Designing a helical minibinder against a Pseudomonadota DUF2383 domain

The site on this DUF2383 domain-containing protein posed a problem of mixed chemistry. Its helices presented leucine, valine and tyrosine side chains among acidic and basic ones, so a binder had to cover nonpolar surface without stranding charges away from water. All structures and outcomes here came from prediction, and no binding was measured.

Target sequence: MRNQIINEHDADVLSHIVNVCEDGKQFYQHAAQQAHNPALRQVFNEQLKARLLVINALRPEYEMRKAKPLSREQTVEGRLRELYTEVKTALVADDKEDYVLVEQLLASEDRTLIEMQEAINALSNPALSMQLNDQLTHIQQAHARMHHLKSVLKSH

Starting binder, with two helices facing the site: QRPTYRERIRRRRRQRAFAEFQEEFRKLQKIAKKSPKNGKNAPKVLELLAFLRRQLKQFEAELASQ

Here is the predicted structure of the unmutated complex.
């Protein structure tokens, strides 16, 4: 049974997880608007939804503990990653833009999965850790589909 | 004073990100030199690269000020 109010350490860990998911949500949201391939748009929207599930589960827990809102702003590093993606897509032909989007998102996502797993392991509440591991599974499933699409787009 | 989990991870993430973005910027410059030149893309790419260079400089300054 999960505690009603999380401790200060776990709230701090949750705020980091929410920040990471917010970066990814905004990145995938923009990438889905830019992608040409319908299957790629669908995978980007799946990742967006998976990030929303985590945010919607964790933001209320943090805000209940802190009695104040958690910022929805993208991190500096998230903004820079999107700027790099914009530059790279501007450098390639239209039929190569989808590969660039997938390449950039996978590079960011590999790091994100490691960081999310590390944060989940830092939680002191085992019920919360279990819940987040279940949610991380959804992100990992969409990640695997992105790797598949990258290989298809590269061979094209 | 011991930093919180969030403060430690944020510092680590930002330092790593800066190193990665510097390397990616060097790669973008090489790609821009190899791309076919045309009037439609060259000014946009140059403008974006200049903006990105300024953002990296600002990020570097933020890291140095802590």

A script chose the mutations, all in the binder, and built each variant on the running best, initially the starting design.

Variant 1 combined I9L, F21M, A32G and S35D. Binder I9 had rested on target H16, F21 had covered target E77, L80, R81 and Y84, and A32 and S35 had grazed target L91. The set was predicted to weaken binding. No reliable pose emerged. Glycine may have loosened the first helix, but no single mutation could be blamed.

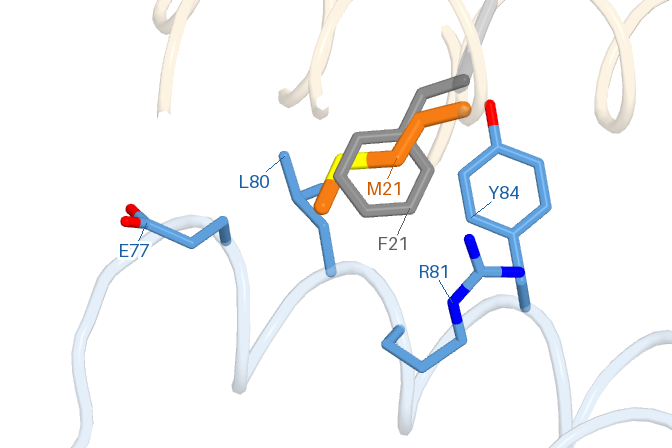
F21M overlaid on the earlier pose near target E77, L80, R81 and Y84, with the old side chain gray, the new one orange and target residues blue. Dashes in these pictures mark polar contacts in a single prediction; the text goes by what most predictions agree on, which may be fewer bonds.

Variant 2 carried R12Q, R16K, L48F and E62L. Binder R12 had formed a salt bridge with target E118, and R16 had lain near the like charge of target R111. L48 had packed against target E86 and V87, while E62 had brushed target V76. The combination was computed to be unfavorable. Its placement was uncertain, leaving the lost salt bridge and crowding by phenylalanine as possible causes.

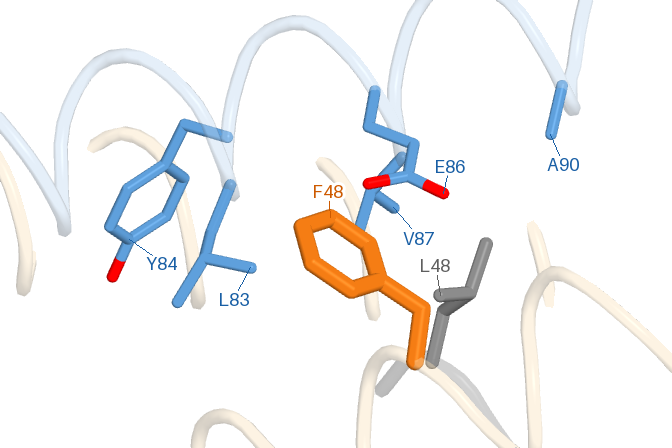
L48F overlaid on the earlier pose beside target L83, E86 and V87.

In variant 3, E20V, F21I and F51M altered the binder's salt bridge to target R81, its ring beside target Y84 and its contact with target L83, respectively. Binding was predicted to weaken. The model found no dependable arrangement, perhaps because adjacent beta-branched residues suited the helix poorly.

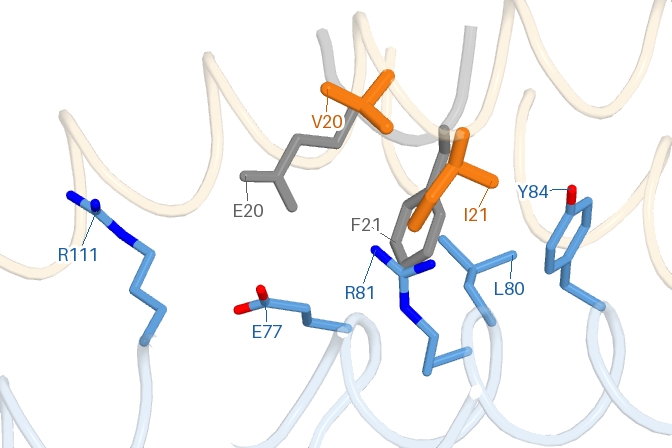
F21I and E20V near target E77, L80, R81 and Y84.

Variant 4 made R14L alone, at a binder position that had only skimmed target V76 and E77. It was computed to be unfavorable. The pose became unreliable, which such faint contacts did not explain.

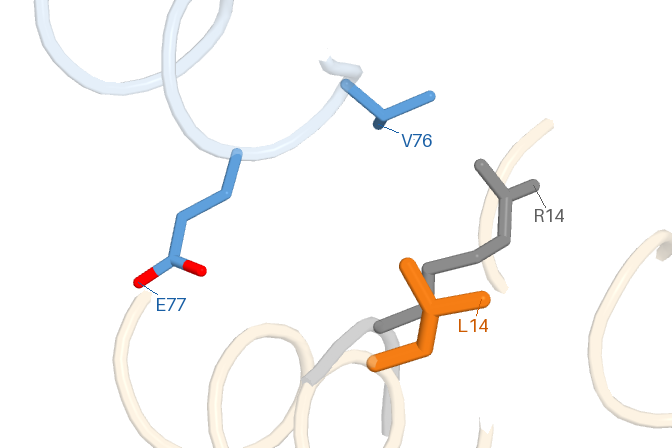
R14L beside target V76 and E77.

Variant 5 tested F21T, removing the binder's ring from target E77, L80, R81 and Y84. Predicted binding was essentially unchanged, and the starting design remained the running best. Threonine only grazed target L80, and the binder shifted. Its L28 left target V87 and K88, while its R6 and R13 gained salt bridges to target D12 and D23. These may have compensated, suggesting that the ring was dispensable.

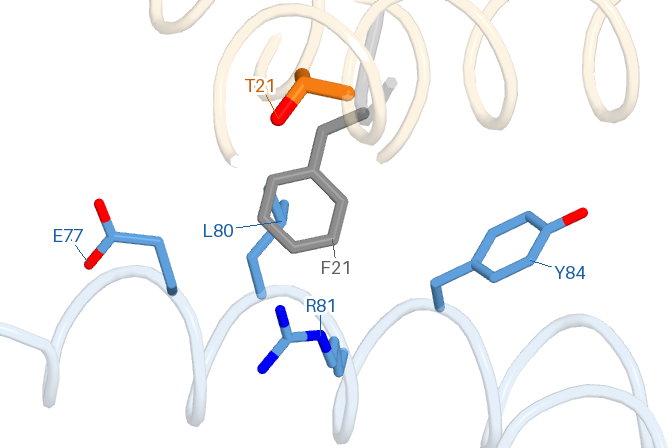
F21T with target E77, L80, R81 and Y84.

Variant 6 joined Y5M, F21A and E24F. Binder Y5 had lain against target H9, V13, H16, A119 and A122. E24 had paired with target K88 and, like F21, touched target Y84. Together they were predicted to weaken binding. No credible pose remained, possibly because separate parts of the interface were disturbed at once.

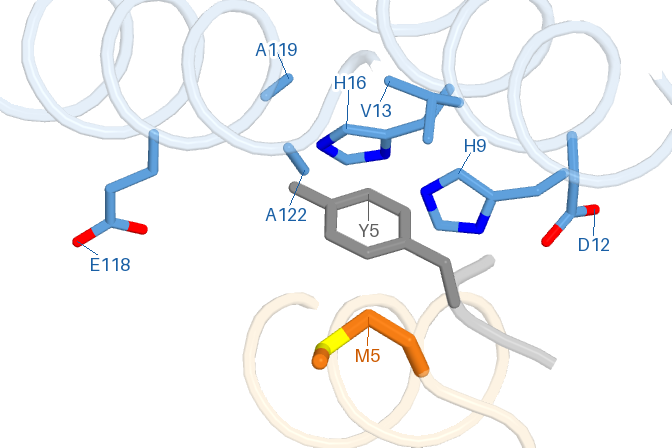
Y5M overlaid on the earlier pose near target H9, V13, H16, A119 and A122.

Variant 7 introduced Q55E where the binder had lightly touched target L80 and L83. The computed effect was neutral, and it was not kept. Glutamate formed a salt bridge with target R79, but binder F25 lost target Y84. The cost of taking water from the new charge may also have offset the pairing.

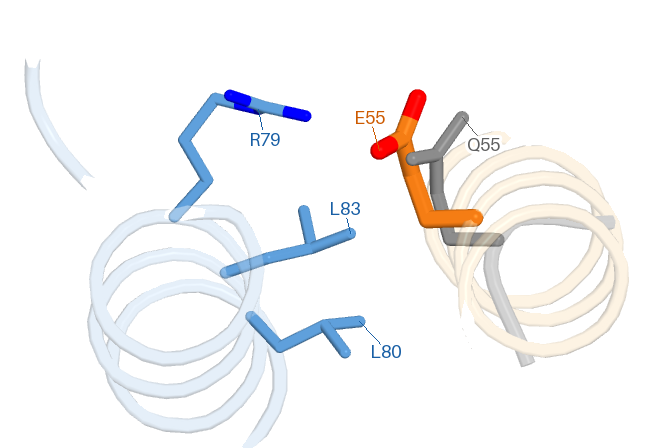
Q55E near target R79, L80 and L83.

Variant 8 brought together I9Q, E24N and F51I, at binder positions contacting target H16, Y84 and L83, respectively; E24 had also paired with target K88. The trio was predicted to strengthen binding and became the running best. Each new residue kept its packing partner, although the K88 salt bridge disappeared. Binder R13 gained target V20 and a salt bridge to target D23. The first helix may have seated better, but credit belonged to the set.

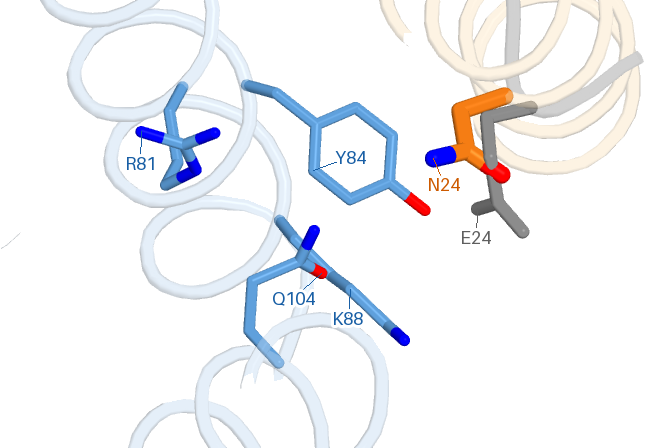
E24N near target Y84 and K88.

Variant 9 comprised Q9F, N41Q and L48A. Binder Q9 had contacted target H16, N41 had just reached target A90, and L48 had covered target E86 and V87. This was computed to be strongly unfavorable. The binder had no trustworthy placement. Both substitutions of L48 had now appeared in poorer variants, hinting that leucine's size suited the spot, though neither was tested alone.

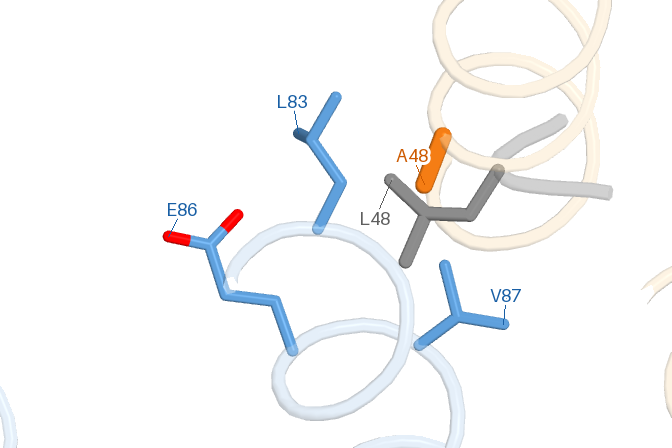
L48A beside target L83, E86 and V87.

Variant 10 contained R13E, L49H and L52G. Binder R13 had bridged to target D23 and E115, L49 had packed on target V87, and L52 had met target L80 and L83. Binding was predicted to weaken sharply. With no settled pose to inspect, plausible causes were repulsion between acids and the loss of nonpolar cover.

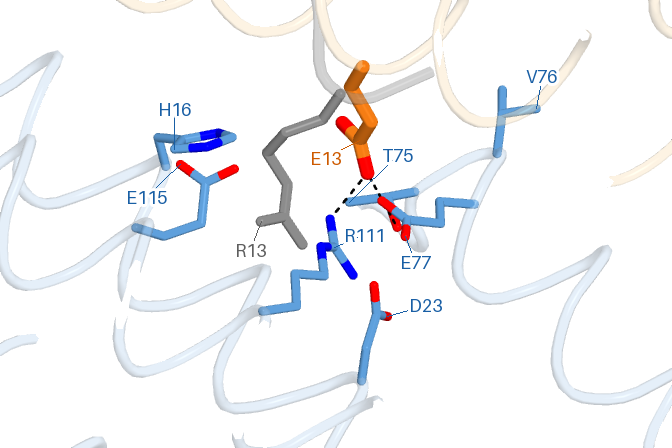
R13E near target D23, E77 and E115.

Variant 11 applied R14Q, A17M, L52R and F59Y. Binder R14 and A17 had brushed target E77, L52 had lain on target L80 and L83, and F59 had covered target V76, E77 and L80. The computed result was unfavorable. The pose was again doubtful. Arginine and the tyrosine hydroxyl may have been too polar for this patch, although changing R14 alone had also been costly.

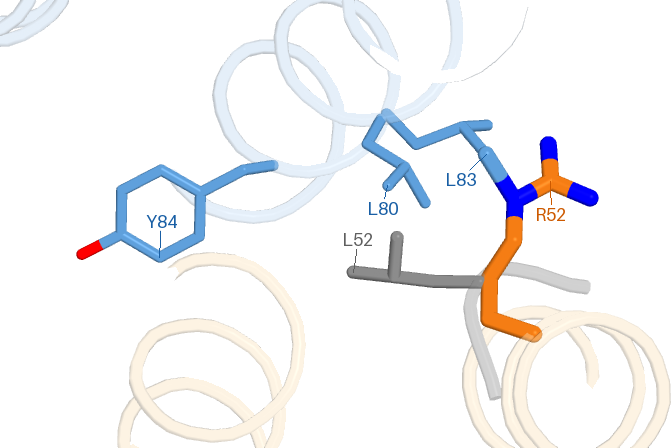
L52R beside target L80, L83 and Y84.

Variant 12 made the single mutation I31D, where the binder had packed against target L91. It was predicted to strengthen binding and joined the running best. Aspartate hardly reached L91, and binder R6 lost a hydrogen bond to target S15. The contacts did not account for the gain.

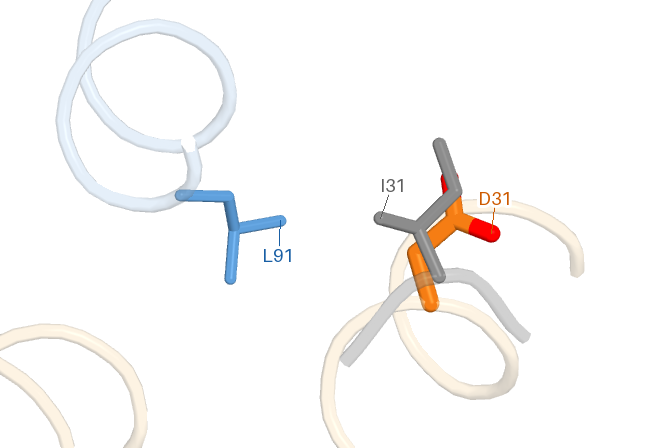
I31D beside target L91.

Variant 13 grouped R6K, L52K and Q55D. Binder R6 had touched target D12, S15 and H16, L52 had packed on target L83, and Q55 had skimmed target R79, L80 and L83. The group was computed to be highly unfavorable. No convincing pose was found. As with L52R, a charge facing the target's leucines was a likely contributor.

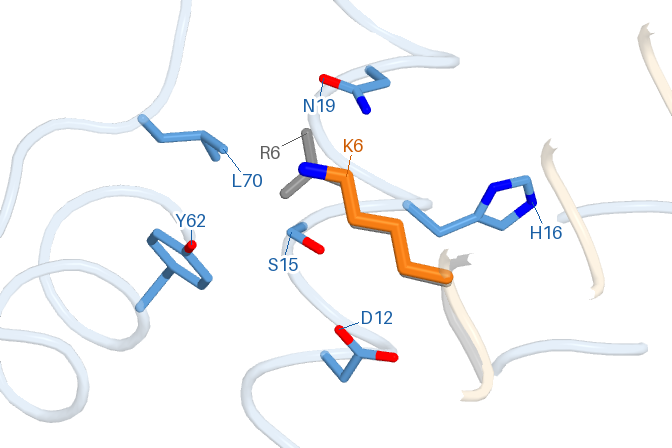
R6K near target D12, S15 and H16.

Variant 14 combined Y5V, R13K, F21L and Q55F. Binder Y5 had contacted target D12, V13, H16, A119 and A122, and R13 had paired with target D23, E77 and E115. F21 had covered target L80, R81 and Y84, while Q55 had grazed target R79, L80 and L83. Predicted binding stayed about level, so the running best stood. Valine made no lasting contact, lysine paired with target E118, leucine retained L80 and R81, and phenylalanine packed on R79, L80 and L83. Gains on the second helix may have balanced losses near the binder's N terminus.

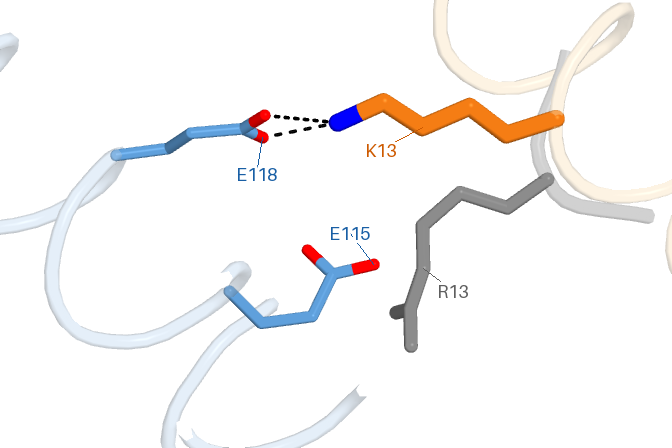
R13K near target E115 and E118, with the old binder overlaid on the new pose.

Variant 15 reversed a charge with R16E. The binder's arginine had sat against target R111 while pairing with target E115. The reversal was computed to make little difference and was not retained. Glutamate found no stable partner, and binder R12 picked up E115. Any relief of repulsion was perhaps offset by binder R13 approaching target R81.

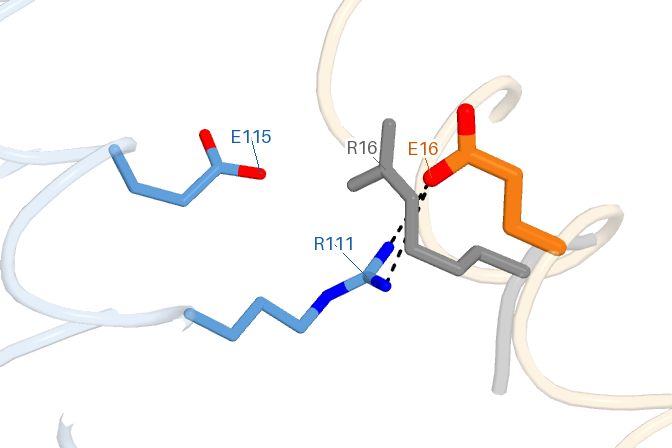
R16E near target R111 and E115.

Variant 16 carried T4N, Y5L, E20S and L52M. Binder T4 had hydrogen-bonded to target D12, Y5 had occupied the patch around target V13 and H16, E20 had paired with target R81, and L52 had touched target L83. The set was predicted to strengthen binding greatly and became the running best. The pose shifted, and N4, L5 and S20 held no persistent contacts. M52 spanned target L80, L83 and Y84, binder Q55 gained target L80, and binder R13 bridged to target E118. Flexible, nonpolar methionine may have filled the patch better while the freed N terminus let the binder settle, but neither effect was isolated.

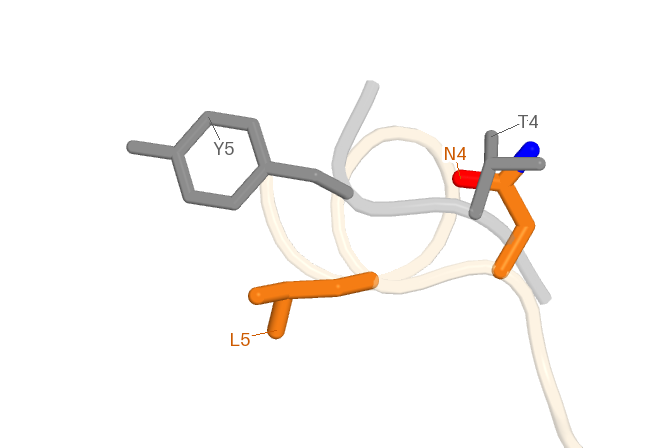
Y5L and T4N, with the old binder overlaid on the new pose and no target residue close enough to draw.

Variant 16 was the best overall, with a confidently modelled interface and predicted binding far stronger than at the start. It carried T4N, Y5L, I9Q, E20S, E24N, I31D, F51I and L52M.

Final binder: QRPNLRERQRRRRRQRAFASFQENFRKLQKDAKKSPKNGKNAPKVLELLAIMRRQLKQFEAELASQ

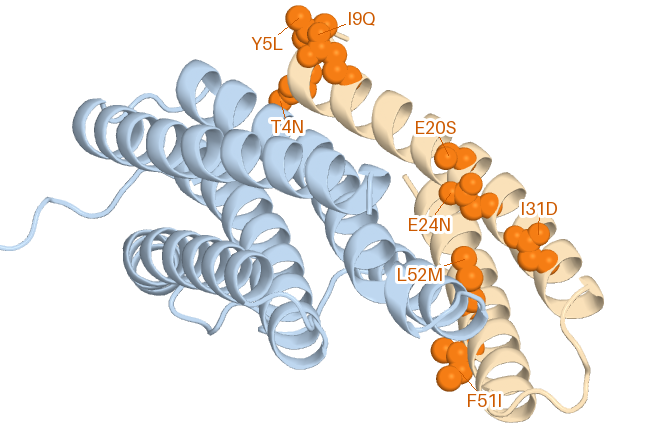
The final complex, with the target pale blue, the binder pale orange and side chains differing from the start as orange spheres.

The predictions favored nonpolar cover along target V76, L80, L83, Y84, V87 and L91, supplied by binder F21, L28, V45, L48, L49, I51, M52, L56 and F59. Position 52 did best in variants with leucine or methionine, while position 21 tolerated some smaller residues. Polar side chains suited the margins, with binder N24 on target Y84, R10 hydrogen-bonded to target H16 and K40 paired with target D94. A positive residue at binder position 13 complemented target E115 and E118. The original contacts of binder T4, Y5 and E20 were expendable, and adding a salt bridge at position 55 brought no predicted gain.

The predictions argued against replacing binder R14 and, on the weaker evidence of combined mutations, against charge or glycine at position 52, an acid at 13, or a much larger or smaller side chain at 48.